# Side-chain swaps in a minibinder against a DUF4258 protein

The target was a bacterial DUF4258 domain-containing protein.

Target sequence: MTNRPHTLDHDVSEEEVEDVLLHPGEDRLGGEGSRVALGKTAGGRYLRVVYVPDPAPSSVFIVTAYELKGKPLAAYKRRLRRKRRR

Starting binder: LKLEADYRLRISDDLNVGVPDGSVVIRVEGDRAVARIAFKGVAALATYDRRTGAVEIIFSSAVLSMSDEELGELAIRVYRAYKEMKRRLAAQ

All structures, and every rise, fall or tie in binding, are computational estimates rather than measurements.

## The second helix and the strands

The first mutant combined A75→E and R80→M in the binder's second helix, and computed binding went down sharply. A75 had rested against target V63, while R80 had formed a salt bridge with target E32. The mutant could not be placed reliably. Burying a charge beside valine and giving up an ion pair could each have been costly.

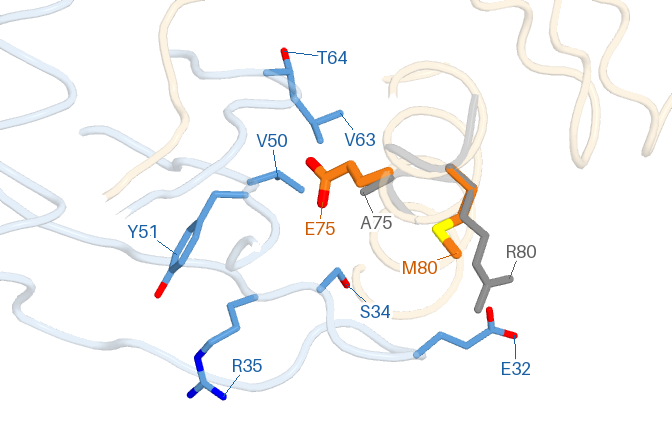
A75→E and R80→M laid onto the parent's pose near target E32 and V63, with old side chains gray, new ones orange and target residues blue. In every panel, a dashed line is a polar contact in that particular model; the discussion ignores those that don't recur across predictions.

With A5→V, L9→R and E69→K, computed binding went down. In the binder's first strand, L9 had touched target L8, V63 and T64 and made backbone hydrogen bonds to T7 and D9. Arginine instead hydrogen-bonded to T64 and the A65 backbone. Binder V5 reached target F61, and K69 stayed peripheral. The new polar contacts may not have repaid the lost hydrophobic ones.

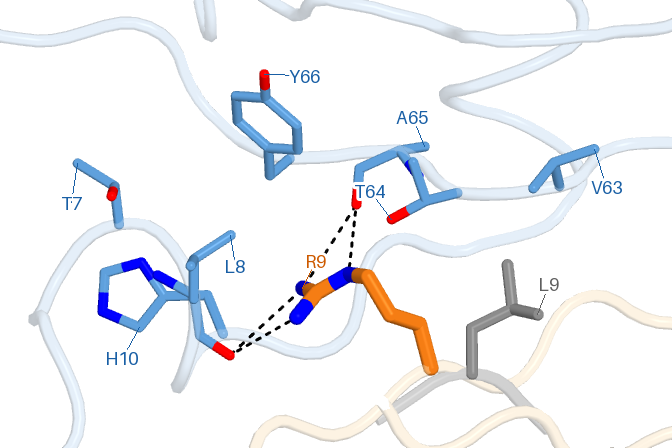
L9→R beside target L8, V63, T64 and A65.

F59→Y, in the binder's fifth strand, left computed binding about level. The ring still lay against target V63 and T64, and tyrosine added a hydrogen bond to the V63 backbone. Such a bond may only replace one made with water. The starting design remained the parent.

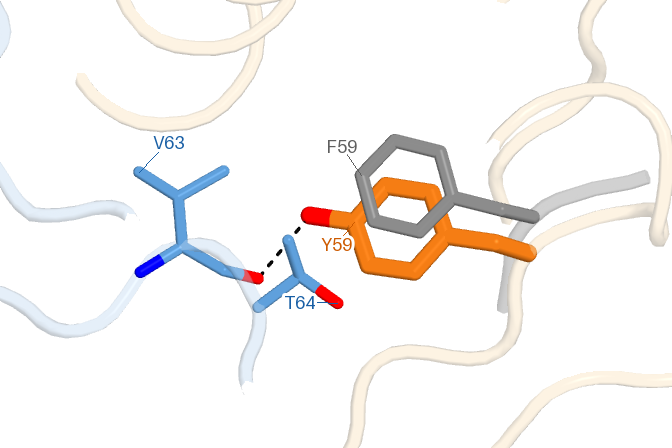
F59→Y next to target V63 and T64.

## The N-terminal loop and first strand

Computed binding went down steeply for Y7→G, V55→L and R80→Y, and no dependable pose emerged. Binder Y7 had covered target F61 and I62 and hydrogen-bonded to E14 and I62, while V55 had also touched F61. Glycine removed the ring and probably loosened the strand, but R80's salt bridge was sacrificed too, so the cause was unresolved.

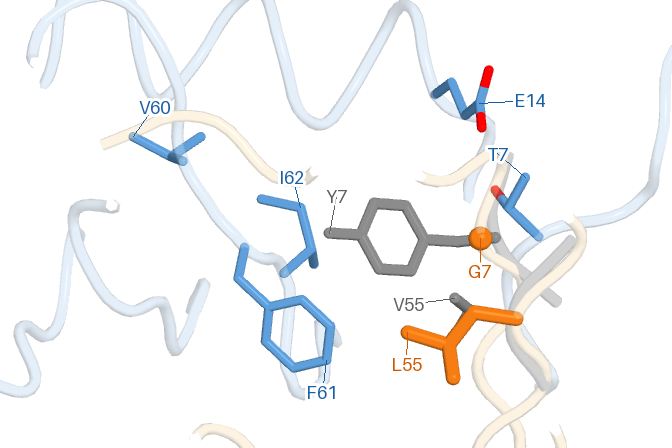
Y7→G and V55→L laid onto the parent's pose near target E14, F61 and I62.

The next mutant carried L1→M, Y7→I and Y82→L, and computed binding went far down. Binder L1 had leaned on the target helix at E18, L21 and L22, and both tyrosines had touched target F61. The new arrangement was uncertain, but the smaller aliphatic side chains may have covered that surface less well than rings.

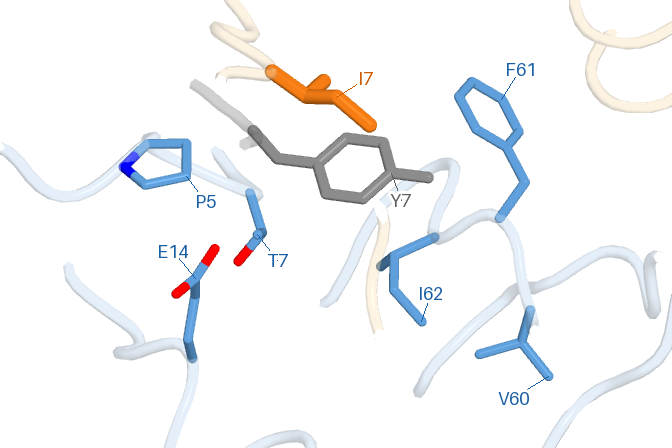
Y7→I near target E14, F61 and I62.

L3→T alone sent computed binding down. From the binder's N-terminal loop, leucine had reached between the target's helix (E14, E18) and strand (I62). Threonine only grazed S59, V60 and I62, suggesting that it was too short and polar to fill this groove.

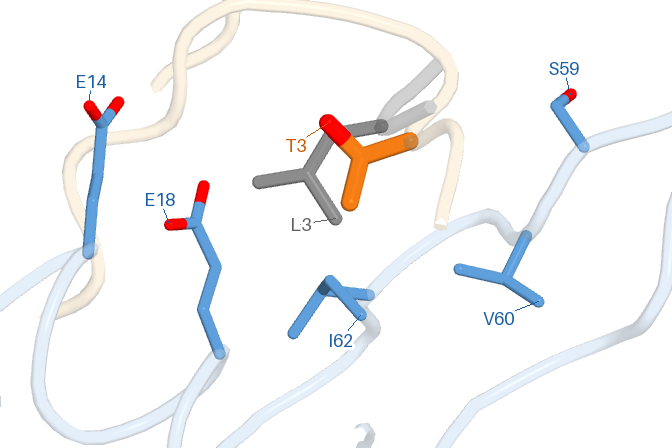
L3→T among target E14, E18, V60 and I62.

Together, A5→S, Y7→R and L9→V brought computed binding down. Binder A5 had contributed little contact, but Y7 and L9 had lain along target F61 to T64. A charge in place of the ring and a shorter side chain at 9 plausibly suited that largely nonpolar stretch poorly, although the pose was too uncertain to tell.

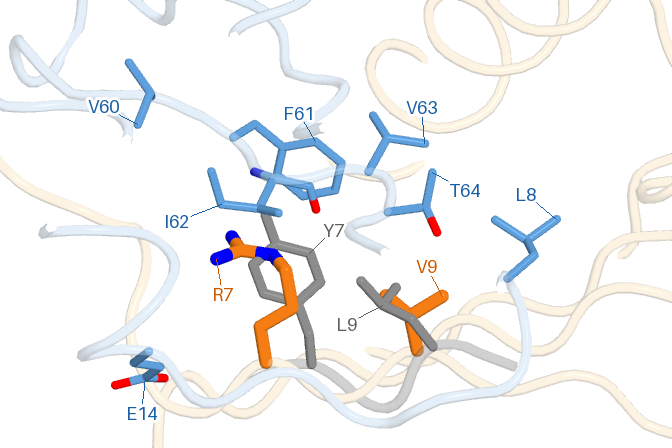
Y7→R and L9→V along target F61 to T64.

Under L3→S, computed binding went down a long way, leaving no trustworthy pose. Serine offered even less nonpolar surface than threonine to replace leucine's contacts with target E14, E18 and I62. These single swaps suggested that binder position 3 needed hydrophobic bulk.

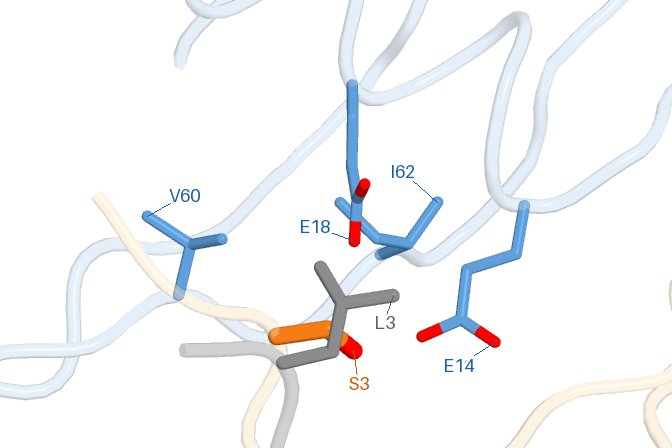
L3→S near target E14, E18 and I62.

Pairing K2→F with G72→S made computed binding go down. Binder F2 kept lysine's contact with target S59 and its backbone pairing with V60, but lost the hydrogen bonds to S58 and S59. In the second helix, S72 bonded to the backbone of target G30, whereas glycine had bonded to S34. Either rearrangement could have been responsible.

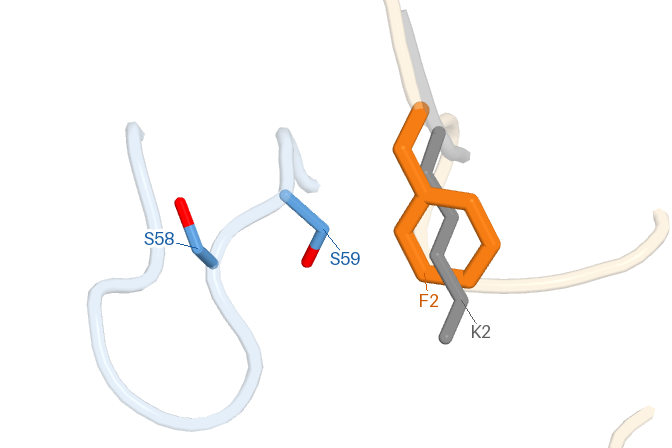
K2→F beside target S58 and S59.

D6→S, at the start of the binder's first strand, sent computed binding up sharply. Aspartate had sat close to the like charge of target E14, whereas neutral serine only brushed it. Relief of that repulsion was the likeliest explanation, since the serine made little contact itself. Elsewhere, binder I11 gained contact with target Y66, and binder V78 with V63. This mutant became the parent.

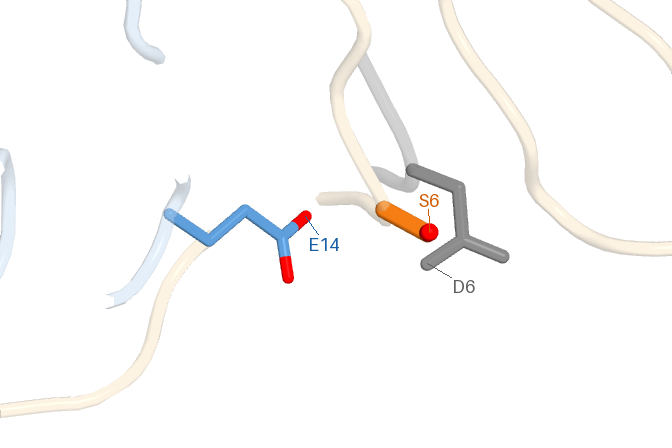
D6→S next to target E14.

Computed binding went up with Y7→F and V55→I. Without the hydroxyl, binder residue 7 no longer hydrogen-bonded to the I62 backbone, and its ring lay against target S13, E14, V17 and I62. In the fifth strand, isoleucine reached target F61, which valine had stopped touching steadily in the parent. Better nonpolar packing at either site could explain the gain, and both swaps were carried forward.

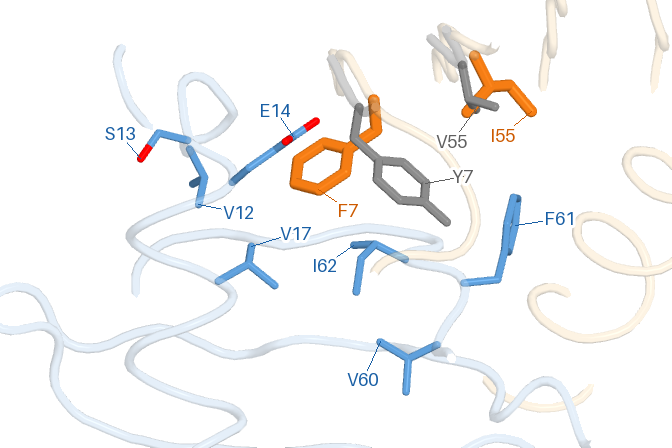
Y7→F and V55→I with target S13, E14, V17, F61 and I62.

## Along the target's helix and sheet

For F7→P with K83→L, computed binding went down heavily. Proline gave up the ring's contacts with the target helix and scarcely reached I62. It also has no amide hydrogen to donate, and the backbone hydrogen bond to target E14 disappeared. In the binder's second helix, leucine could not keep K83's salt bridge to target D54. Both losses probably mattered.

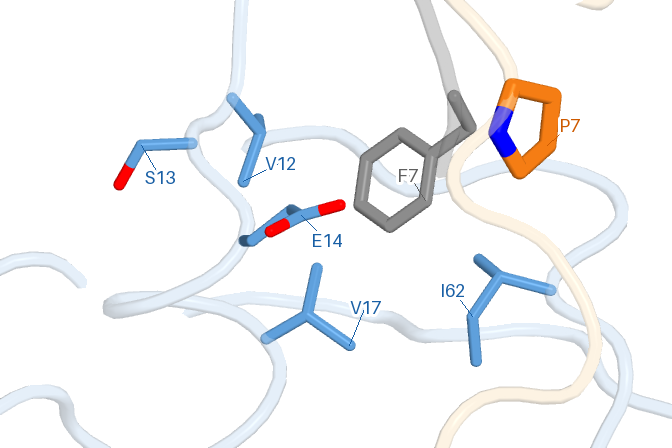
F7→P near target E14, V17 and I62.

K2→R and V78→N together drove computed binding far down. Binder R2 made the same contacts as lysine, with target S59 and V60. On the second helix, however, V78 had nestled against target F61 and V63, which asparagine hardly reached. A polar amide facing this hydrophobic patch was the more likely cause, though it was not tried alone.

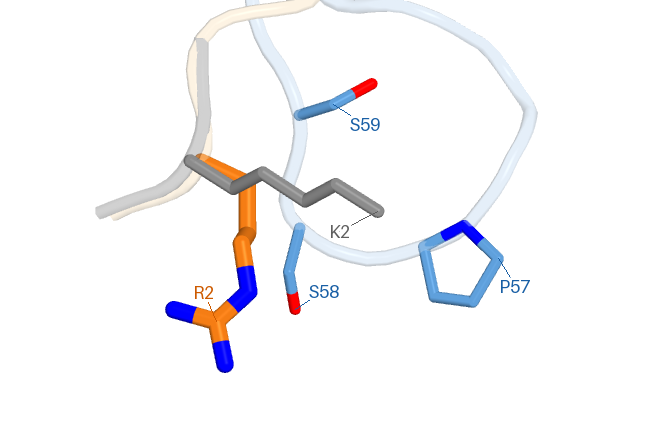
K2→R beside target S58 and S59.

A mutant bearing L3→F, F59→L and E73→R saw computed binding go up. In the parent, binder L3 had touched target E14 and I62, and phenylalanine extended this to V17, E18 and V60, consistent with a groove that rewarded bulk. Binder L59 kept contact with target T64 but let go of V63. R73 still lay against target E32, without glutamate's like-charge repulsion. The gain could not be assigned to one swap, and all three passed into the new parent.

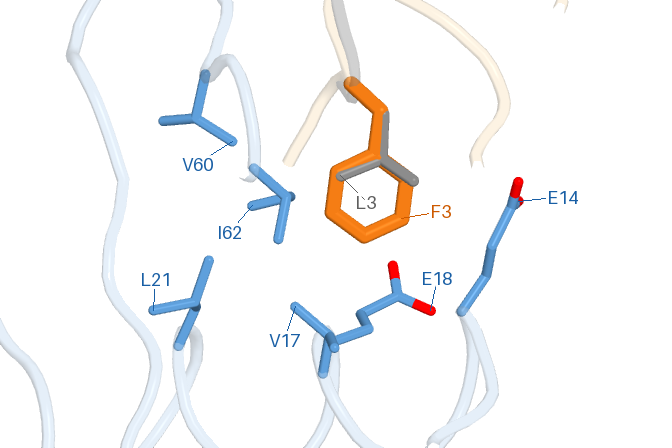
L3→F among target E14, V17, E18, V60 and I62.

Computed binding went down after K2→Q, I58→Y and L71→F. Binder Q2 preserved lysine's contacts, and F71 added target R48 and T64 to leucine's contact with V50. Tyrosine, though, lost the hold that binder I58 had on target P5. Binder L15 also left P5, and binder E56 lost its salt bridge to target R4. A looser grip on the target's N-terminal loop may have outweighed the extra packing.

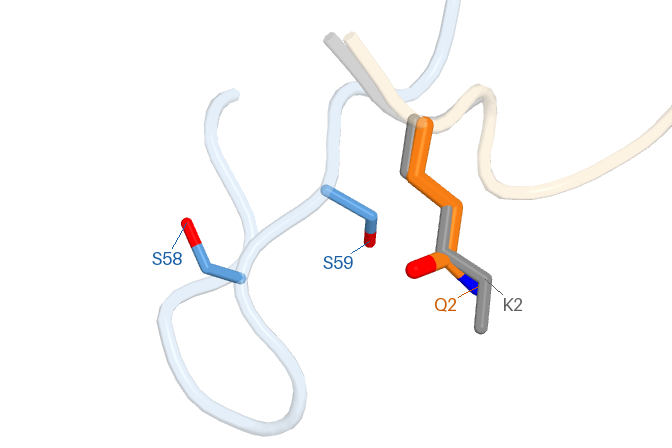
K2→Q beside target S58 and S59.

With L9→M, R73→M and K83→R, computed binding went down sharply. Binder M9 added target I62 and V63 to leucine's contacts with T64 and A65, and M73 still touched target E32. Yet R83, despite keeping the positive charge, lost the salt bridge to target D54. Binder residues 10 to 12 also lost bonds to target D11, L8 and H6. These losses may have outweighed methionine's wider reach.

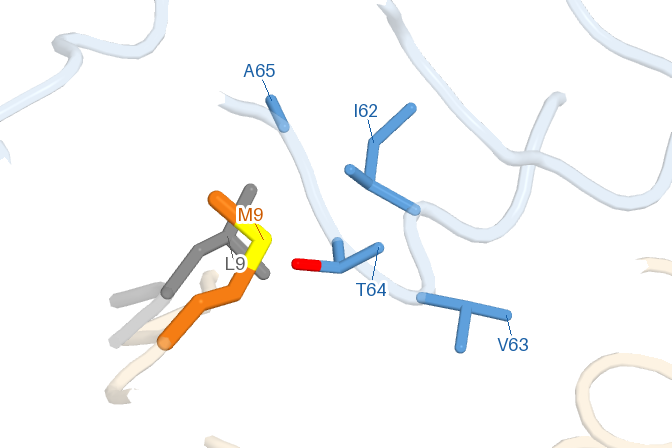
L9→M along target I62, V63, T64 and A65.

## The interface as a whole

The best design carried L3→F, D6→S, Y7→F, V55→I, F59→L and E73→R. Its modelled interface was confident, and its computed binding was far above that of the starting binder.

Final binder: LKFEASFRLRISDDLNVGVPDGSVVIRVEGDRAVARIAFKGVAALATYDRRTGAIEIILSSAVLSMSDEELGRLAIRVYRAYKEMKRRLAAQ

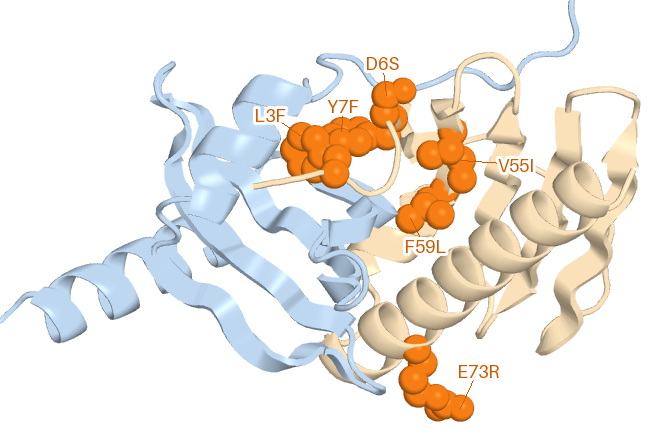
The final complex, with the target pale blue, the binder pale orange and side chains that differ from the start as orange spheres.

The predictions favored large hydrophobic side chains at binder positions 3 and 7, ending with phenylalanine at both, between the target's helix (E14, V17, E18) and strand (V60, I62). Binder L1 extended that cover to target L21 and L22, while the backbones of binder residues 2 and 4 paired with target V60. Binder I55, I57, A75, V78, Y79 and Y82 formed a nonpolar face over target F61 and V63. Binder L9 lay against target T64 and A65, and binder I58 against target P5. Position 59 accepted either a ring or leucine in the designs tried.

Around these patches, the predictions favored neutral serine at binder position 6, near target E14. The best design also set binder R73, R77 and R80 by target E32, and binder K83 by target D54, although their separate contributions were never isolated.

The clearest things to avoid, by these predictions, were an acid at binder position 6 and a small polar residue at 3. Evidence from combined swaps also argued against losing the ring at 7, putting polar groups at 75 or 78, and replacing L9, R80 or K83.